The target is a protein from a Pseudomonas bacteriophage, or possibly one domain of it. The binding site is mostly loops and is rich in acidic side chains, with a glycine- and serine-containing stretch that offers its backbone for hydrogen bonds.

Target sequence: MANPAPTLNVPTSGSPLLAEVNISALDGPLLLTIPDAARLPPEGRVYAILGDPEDPELTGDEIPVGRYVAPPPPAEPDEGDYQQDKNLKVEISRAQLQKFAGRTVELRYQGMGESGLSHDSDPILLKIE

The starting design was a helical minibinder of 66 residues: VAGLSPDEMFRYLRKLMAKYERLARRGVPGAREKYLQARRAYEDYARDFDREMRRINPNYQRWKFQ

Modelled complex:
């Protein structure tokens, strides 16, 4: 099952999805909101990527996908598990985007757990100006 | 435990180790042996997994992600 594309703090439209970002007009970083339907390793980390998901040209700052949730008594604390957080958000800074000015590149979020295998979203074509 | 992804398997084995470590600390009979079995299972799985991933991608490293 594929992970759905992120939503952005800039307009996205079309099929395939396209977003245009003007770096000078962007108020802060490009923000990706990860849909709650995404399934990522809950003990792992998630970040934005630009380019080929198997060899990204840019990798954004990582955040935890989730947190360990202990069950209520009488269950023991080690009977809990990691749970994916809702409304996860990852960023690409304007400085990072500047390195891609004038290009159209694929934008995704990517999750990764202990295995080192990537869990990629569907892409958005990001036209960077 | 059919259908576990590699990430799910690593999480399962770590959870199993944590369970038996707690029980062994509490003195439950047989728990120390089960902890050692779980730890060996984790180490064997991790070693075999890393070996297979490096065969596919020689630059593969599991820990760089942590």
């Amino acid at each position: 099952m594929a992970n759905p594309a992120p939503t952005l703090n800039v307009p996205t439209s079309g099929s395939p999805l396209l977003a245009e970002v003007n770096i000078s007009a962007l108020d802060g970083p490009l923000l990706l909101t990860i849909p709650d339907a995404a399934r990522l390793p809950p003990e792992g980390r998630v970040y934005a990527i630009l380019g080929d998901p198997e060899d990204p040209e840019l990798t954004g700052d990582e955040i935890p996908v989730g947190r360990y949730v202990a069950p209520p008594p009488p269950a023991e604390p080690d009977e809990g598990d990691y749970q994916q957080d809702k409304n996860l958000k990852v960023e690409i800074s304007r400085a990072q985007l500047q390195k891609f000015a004038g290009r159209t590149v694929e934008l995704r979020y990517q999750g990764m757990g202990e295995s080192g295998l990537s869990h990629d979203s569907d892409p958005i074509l990001l036209k960077i100006e | 435990v059919a259908g576990l992804s590699p990430d799910e398997m690593f999480r399962y084995l770590r959870k199993l180790m944590a369970k038996y470590e707690r029980l062994a600390r509490r003195g439950v009979p047989g728990a120390r042996e089960k902890y050692l079995q779980a730890r060996r299972a984790y180490e064997d799985y991790a070693r075999d997994f890393d070996r297979e991933m490096r065969r596919i991608n020689p630059n593969y490293q599991r820990w760089k992600f942590q």

All structures and changes in binding described here came from computation, not experiment. Each mutant was compared with the parent, meaning the best design up to that point.

Phe10Thr + Arg14Asp, both in the binder's first helix, ranked far worse. Phe10 had rested against target Glu114 and Ser115, and Arg14 had formed a salt bridge with Glu114. The mutant could not be placed reliably on the target. Repulsion between Asp14 and that glutamate is a plausible cause, but the pair did not separate the two edits.

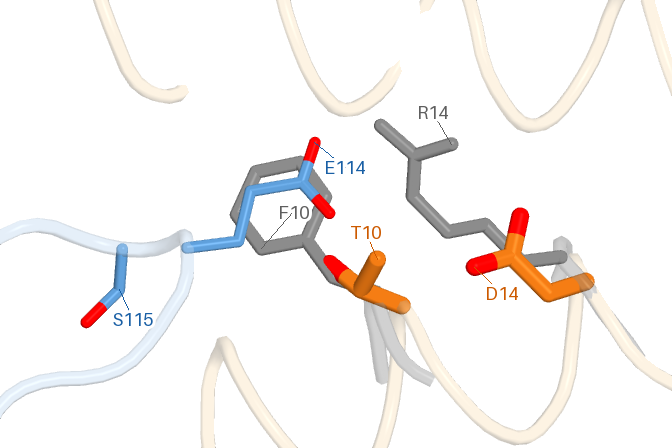
Phe10Thr + Arg14Asp overlaid on the parent's pose near target Glu114 and Ser115, with old side chains gray, new ones orange and target residues blue. Dashes in these pictures mark polar contacts in a single prediction; the description keeps to bonds found in a majority of the models.

Arg22Ala was predicted to be neutral. Farther along the first helix, Arg22 had made salt bridges to target Glu76 and Asp78, whereas alanine only grazed Asp78. Those bridges apparently added little, as often happens when water competes for the charges.

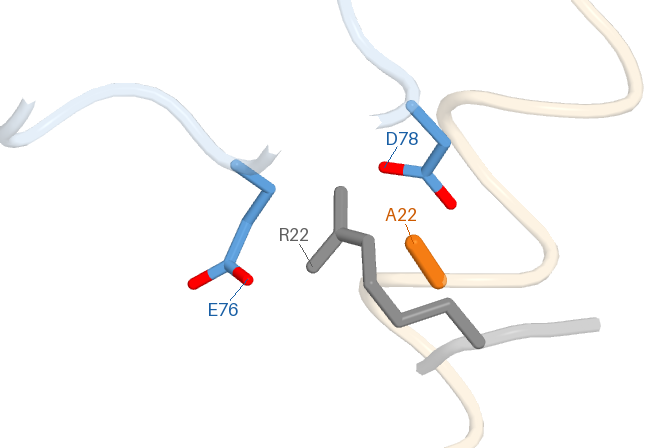
Arg22Ala beside target Glu76 and Asp78.

Phe10Gly + Lys15Tyr ranked about level with the parent. Glycine gave up nearly all of the ring's packing on target Glu114 and Ser115. Lys15 had hydrogen-bonded to the backbone of target Glu79 and Gly80, and tyrosine still bonded to and leaned on Glu79. The phenyl ring seemed dispensable here, although a new hydrogen bond from binder Trp63 to target Glu114 may have compensated.

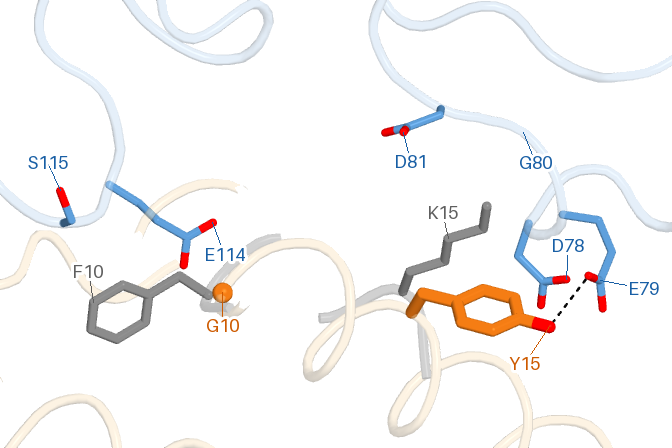
Phe10Gly + Lys15Tyr with target Glu79, Gly80, Glu114 and Ser115.

The charge reversal Arg22Glu was predicted to be tolerated. The bridges to target Glu76 and Asp78 gave way to a faint contact with Pro77, further evidence that this position did not need a positive charge.

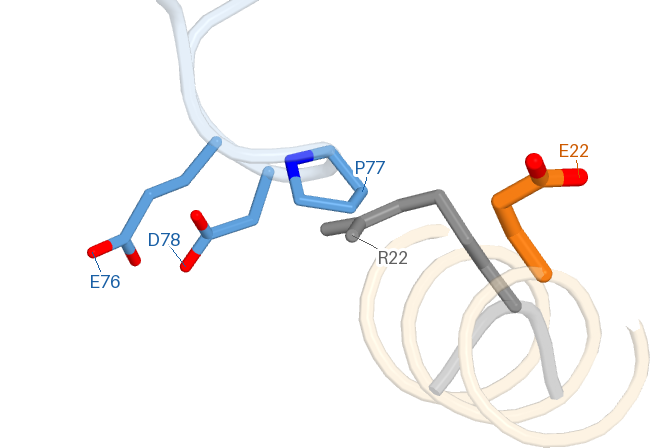
Arg22Glu near target Glu76, Pro77 and Asp78.

The calculation strongly disfavored Phe10His. Where phenylalanine had covered target Glu114 and Ser115, histidine yielded no dependable complex. Since glycine had been accepted alongside Lys15Tyr, lost packing is an incomplete explanation. Perhaps a polar ring is costly to bury there without suitable partners.

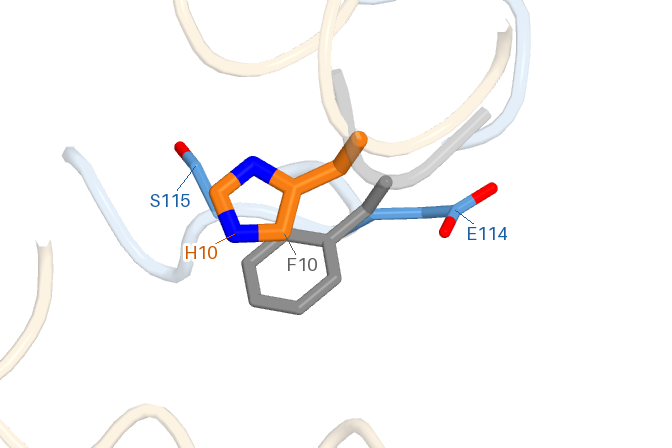
Phe10His with target Glu114 and Ser115.

With Asp7Gln + Arg62Ser, predicted binding was much weaker, and the binder's placement became uncertain. Asp7, early in the first helix, had hydrogen-bonded to the backbone of target Glu114 and Ser115 and to the side chains of Ser115 and His119. Arg62, in the binder's tail loop, had paired with target Glu114. A short carboxylate suits backbone NH groups well, and the longer, neutral glutamine may not reproduce that fit, though either edit could have been responsible.

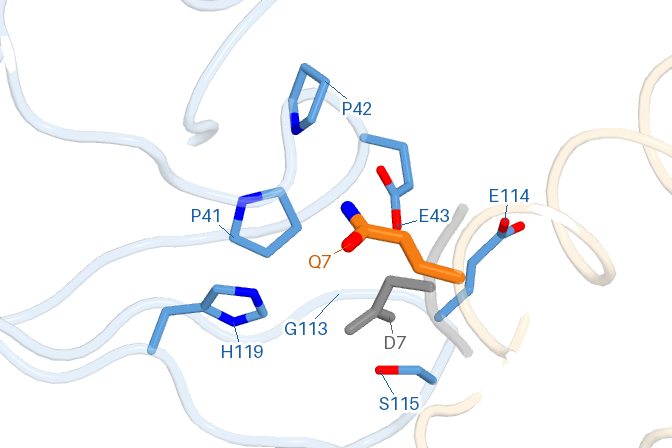
Asp7Gln among target Pro41, Glu114, Ser115 and His119.

Tyr60Arg left the ranking essentially unchanged. This tail residue traded packing and a backbone hydrogen bond at target Ser115 for a salt bridge to Glu54 and a bond to the Gly116 backbone, seemingly an even exchange.

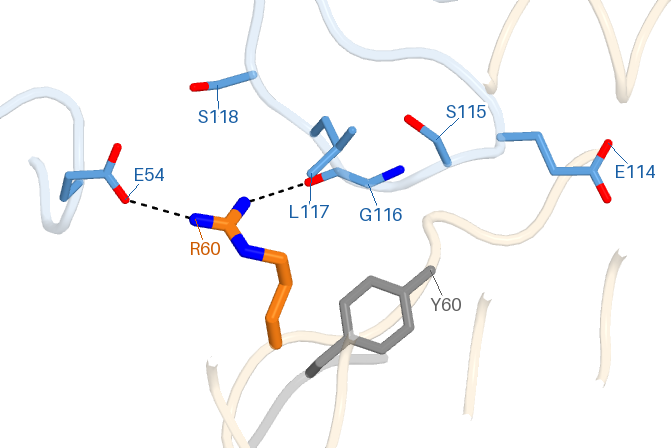
Tyr60Arg near target Glu54, Ser115 and Gly116.

Asp7Ser + Tyr60Trp was predicted to be highly damaging, and no convincing complex emerged. Serine may be too short to maintain the aspartate's bonds to target Glu114, Ser115 and His119, or tryptophan may fit poorly where tyrosine met Ser115. A second large drop involving binder Asp7 made it the likelier suspect.

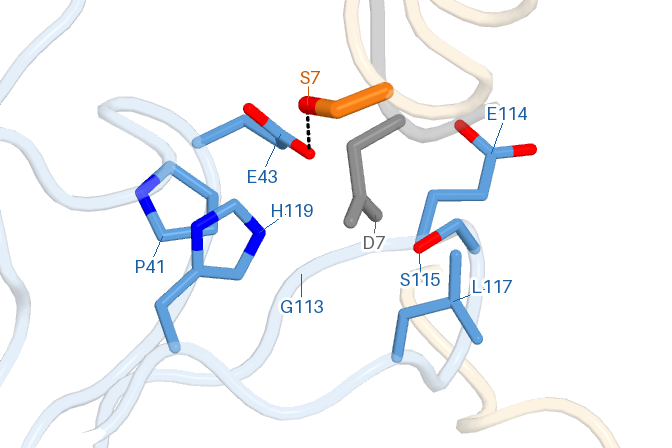
Asp7Ser with target Gly113, Glu114, Ser115 and His119.

Asp50Phe ranked better and became the parent. In the second helix, aspartate had made no lasting contact with the target, while phenylalanine settled against target Ser115. The gain may reflect added packing, removal of a negative charge near an acidic surface, or both.

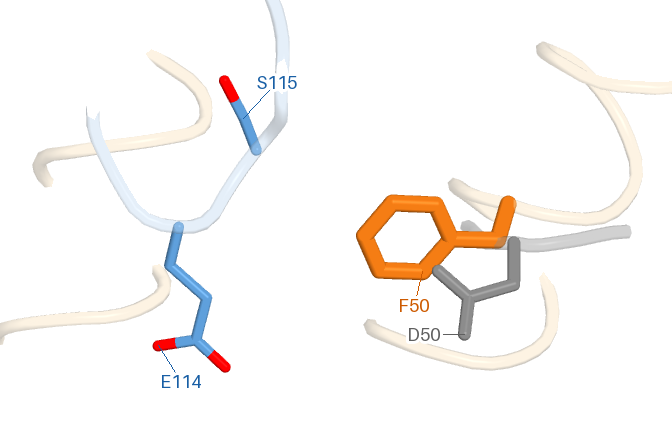
Asp50Phe beside target Glu114 and Ser115.

Predicted binding weakened with Arg11Glu + Lys19His, both in the first helix. Arg11 had bridged target Glu43 and Asp81 and lain against Pro42 and Tyr82. Glutamate lost these contacts and brought a like charge close to Asp81. Binder Lys19 had only brushed target Asp78, and histidine found no steady partner, so the charge reversal probably mattered more.

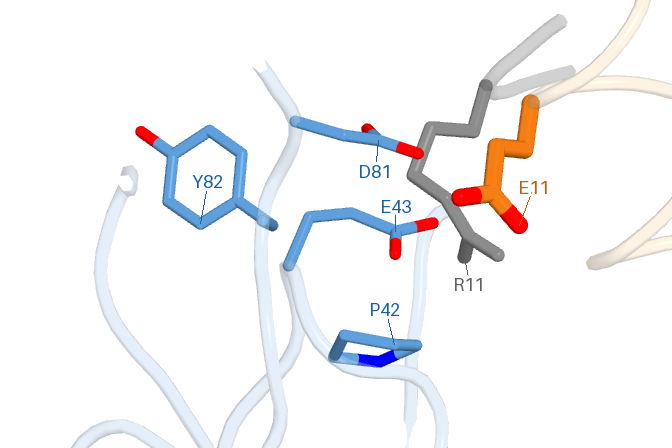
Arg11Glu among target Pro42, Glu43, Asp81 and Tyr82.

Arg14Asp alone was predicted to be severely deleterious. It replaced a salt-bridge partner of target Glu114 with another acid, and the binder no longer docked reliably. This edit could therefore have been enough to explain the first mutant's result.

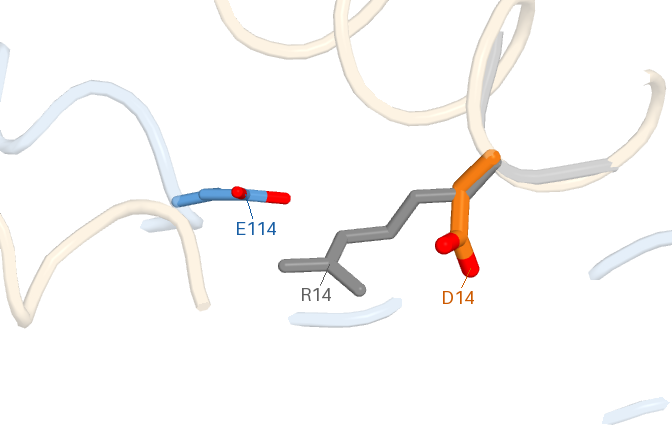
Arg14Asp overlaid on the parent's pose beside target Glu114.

The calculation favored Arg26Asp + Trp63Arg, and both edits were carried forward. Position 26, late in the first helix, lost its salt bridge to target Glu76. In the tail, Trp63 had rested on target Gly113, while arginine only skimmed Tyr47, Pro56 and Met112. These contacts do not explain the gain.

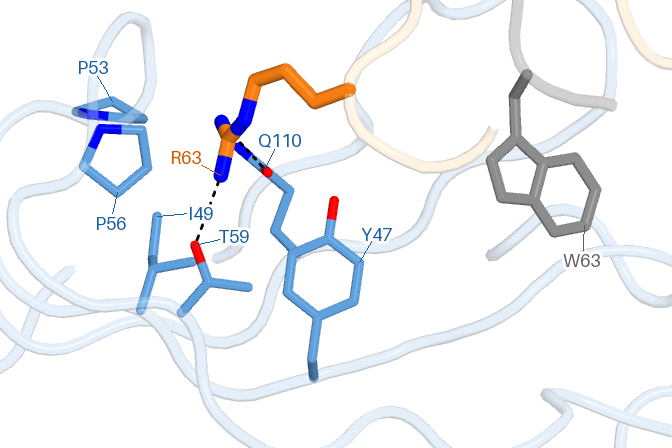
Trp63Arg near target Tyr47 and Pro56, with the old binder overlaid on the new pose.

Phe49His + Phe65Trp strengthened predicted binding and became the next parent. In the second helix, His49 kept phenylalanine's packing on target Ser115 and Leu117 and added a hydrogen bond to the Ser115 backbone. In the tail, Phe65 had touched target Gly113, whereas tryptophan spread across Glu43, Gly44, Gly113 and Glu114 and hydrogen-bonded to the last. Binder Met53 also gained packing on target Gly116 and Leu117, while binder Arg11 lost its bridge to target Asp81. Both new rings carry an NH donor that phenylalanine lacks, so either could have helped.

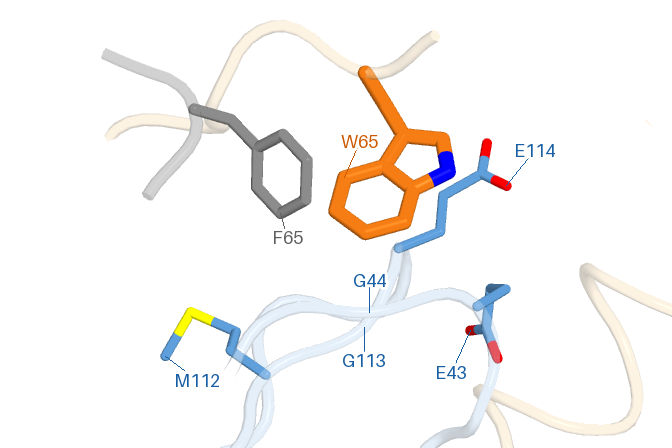
Phe65Trp with target Glu43, Gly44, Gly113 and Glu114, the old binder overlaid on the new pose.

Asp7His ranked far worse and gave no trustworthy bound structure. A bulky imidazole probably cannot replace the carboxylate's hydrogen bonds to target Glu114, Ser115 and His119. This single edit supported what the glutamine and serine pairs had suggested about the importance of Asp7.

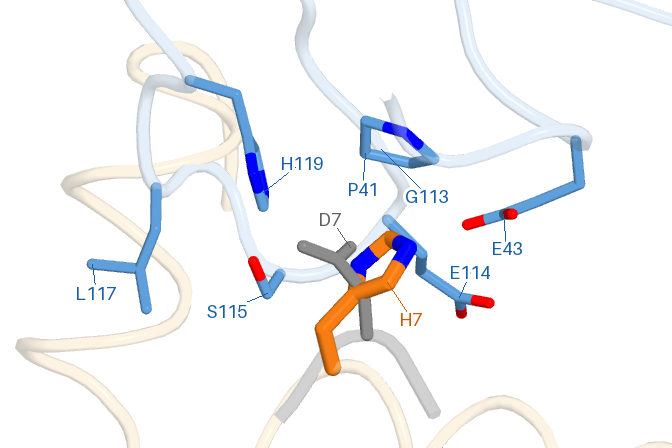
Asp7His overlaid on the parent's pose near target Glu114, Ser115 and His119.

Asp44Glu was neutral in the calculation. Neither acid made steady contact with the target from this second-helix position, and the charge stayed the same.

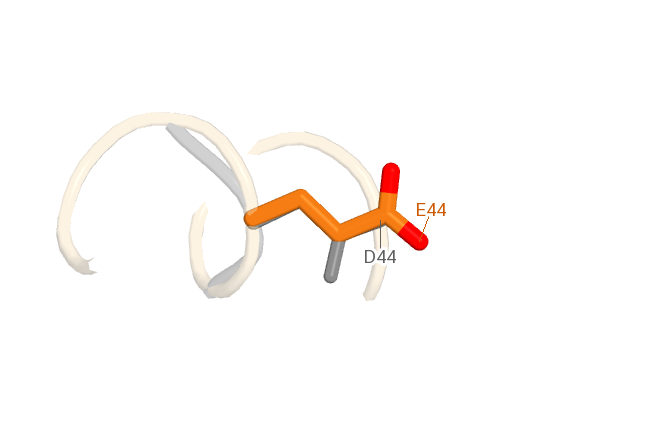
Asp44Glu, with no target residue close enough to be drawn.

Arg14Val + Arg63His was heavily disfavored by the calculation, leaving the binding mode unresolved. Valine could not keep Arg14's salt bridge to target Glu114. Binder Arg63 had by now formed its own bridge to target Glu62, which a mostly neutral histidine would be unlikely to sustain. The earlier Arg14Asp result points toward position 14, but both losses may have counted.

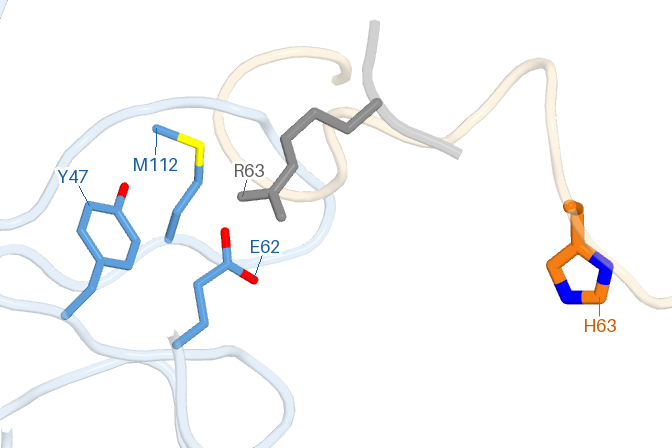
Arg63His overlaid on the parent's pose near target Tyr47, Glu62 and Met112.

For Lys19Ala + Phe50Tyr, predicted binding was far weaker. Position 19 swapped a glancing contact with target Asp78 for packing on Pro77. Tyr50 stayed against target Ser115 and added hydrogen bonds to the backbone of Glu114, Ser115 and Gly116. Meanwhile, binder Asp7 lost its packing on target Pro41 and Gly113. The new hydroxyl may have disturbed how that loop sat around Asp7, though neither edit was tested alone. Extra hydrogen bonds did not guarantee a better prediction.

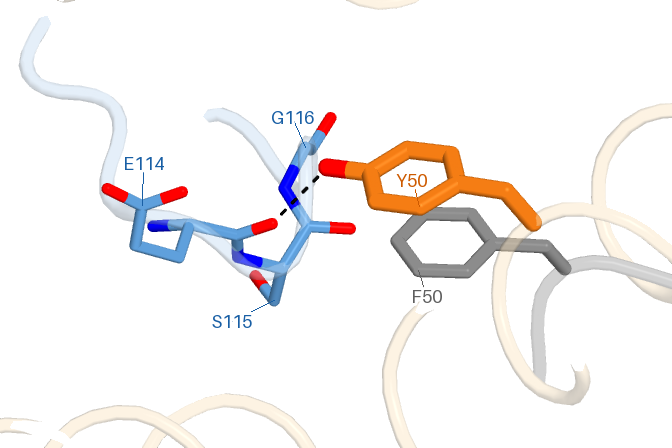
Phe50Tyr beside target Glu114, Ser115 and Gly116.

The reversion Trp65Phe ranked about the same, so the parent kept tryptophan. Phenylalanine held none of the indole's contacts with target Glu43, Gly44, Gly113 and Glu114. Losing them cost so little that Phe49His probably supplied most of the earlier pair's gain.

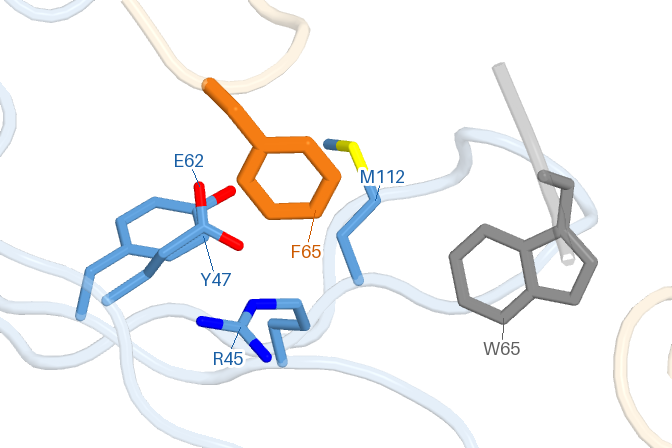
Trp65Phe near target Arg45, Tyr47, Glu62 and Met112, with the old binder overlaid on the new pose.

The best design overall carried Arg26Asp + Phe49His + Asp50Phe + Trp63Arg + Phe65Trp. It ranked far better than the start, and its interface was predicted with confidence.

Final sequence: VAGLSPDEMFRYLRKLMAKYERLARDGVPGAREKYLQARRAYEDYARDHFREMRRINPNYQRRKWQ

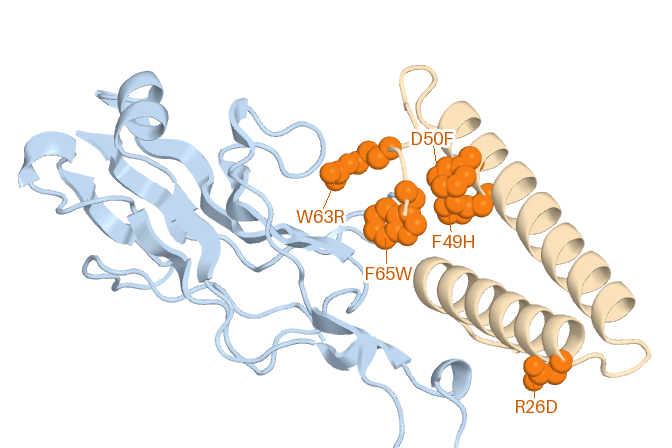
The final complex, with the target pale blue, the binder pale orange and side chains that differ from the start as orange spheres.

The predictions favor a binder built around the target loop from Gly113 to His119. On the first helix, they call for aspartate at position 7 to accept that loop's hydrogen bonds, arginine at 14 to pair with target Glu114, and probably arginine at 11 facing target Glu43. On the second helix, they favor phenylalanine at 50 against target Ser115 and, most likely, histidine at 49 to combine packing with a backbone hydrogen bond. Binder Asp26 and Arg63 were favored together for unclear reasons, while positions 22, 44, 60 and 65 each tolerated a lone substitution.

The clearest things to avoid in the binder are histidine at 7 or 10 and aspartate at 14. Paired edits also argue against other replacements of Asp7 or Arg14, an acid at 11 and tyrosine at 50.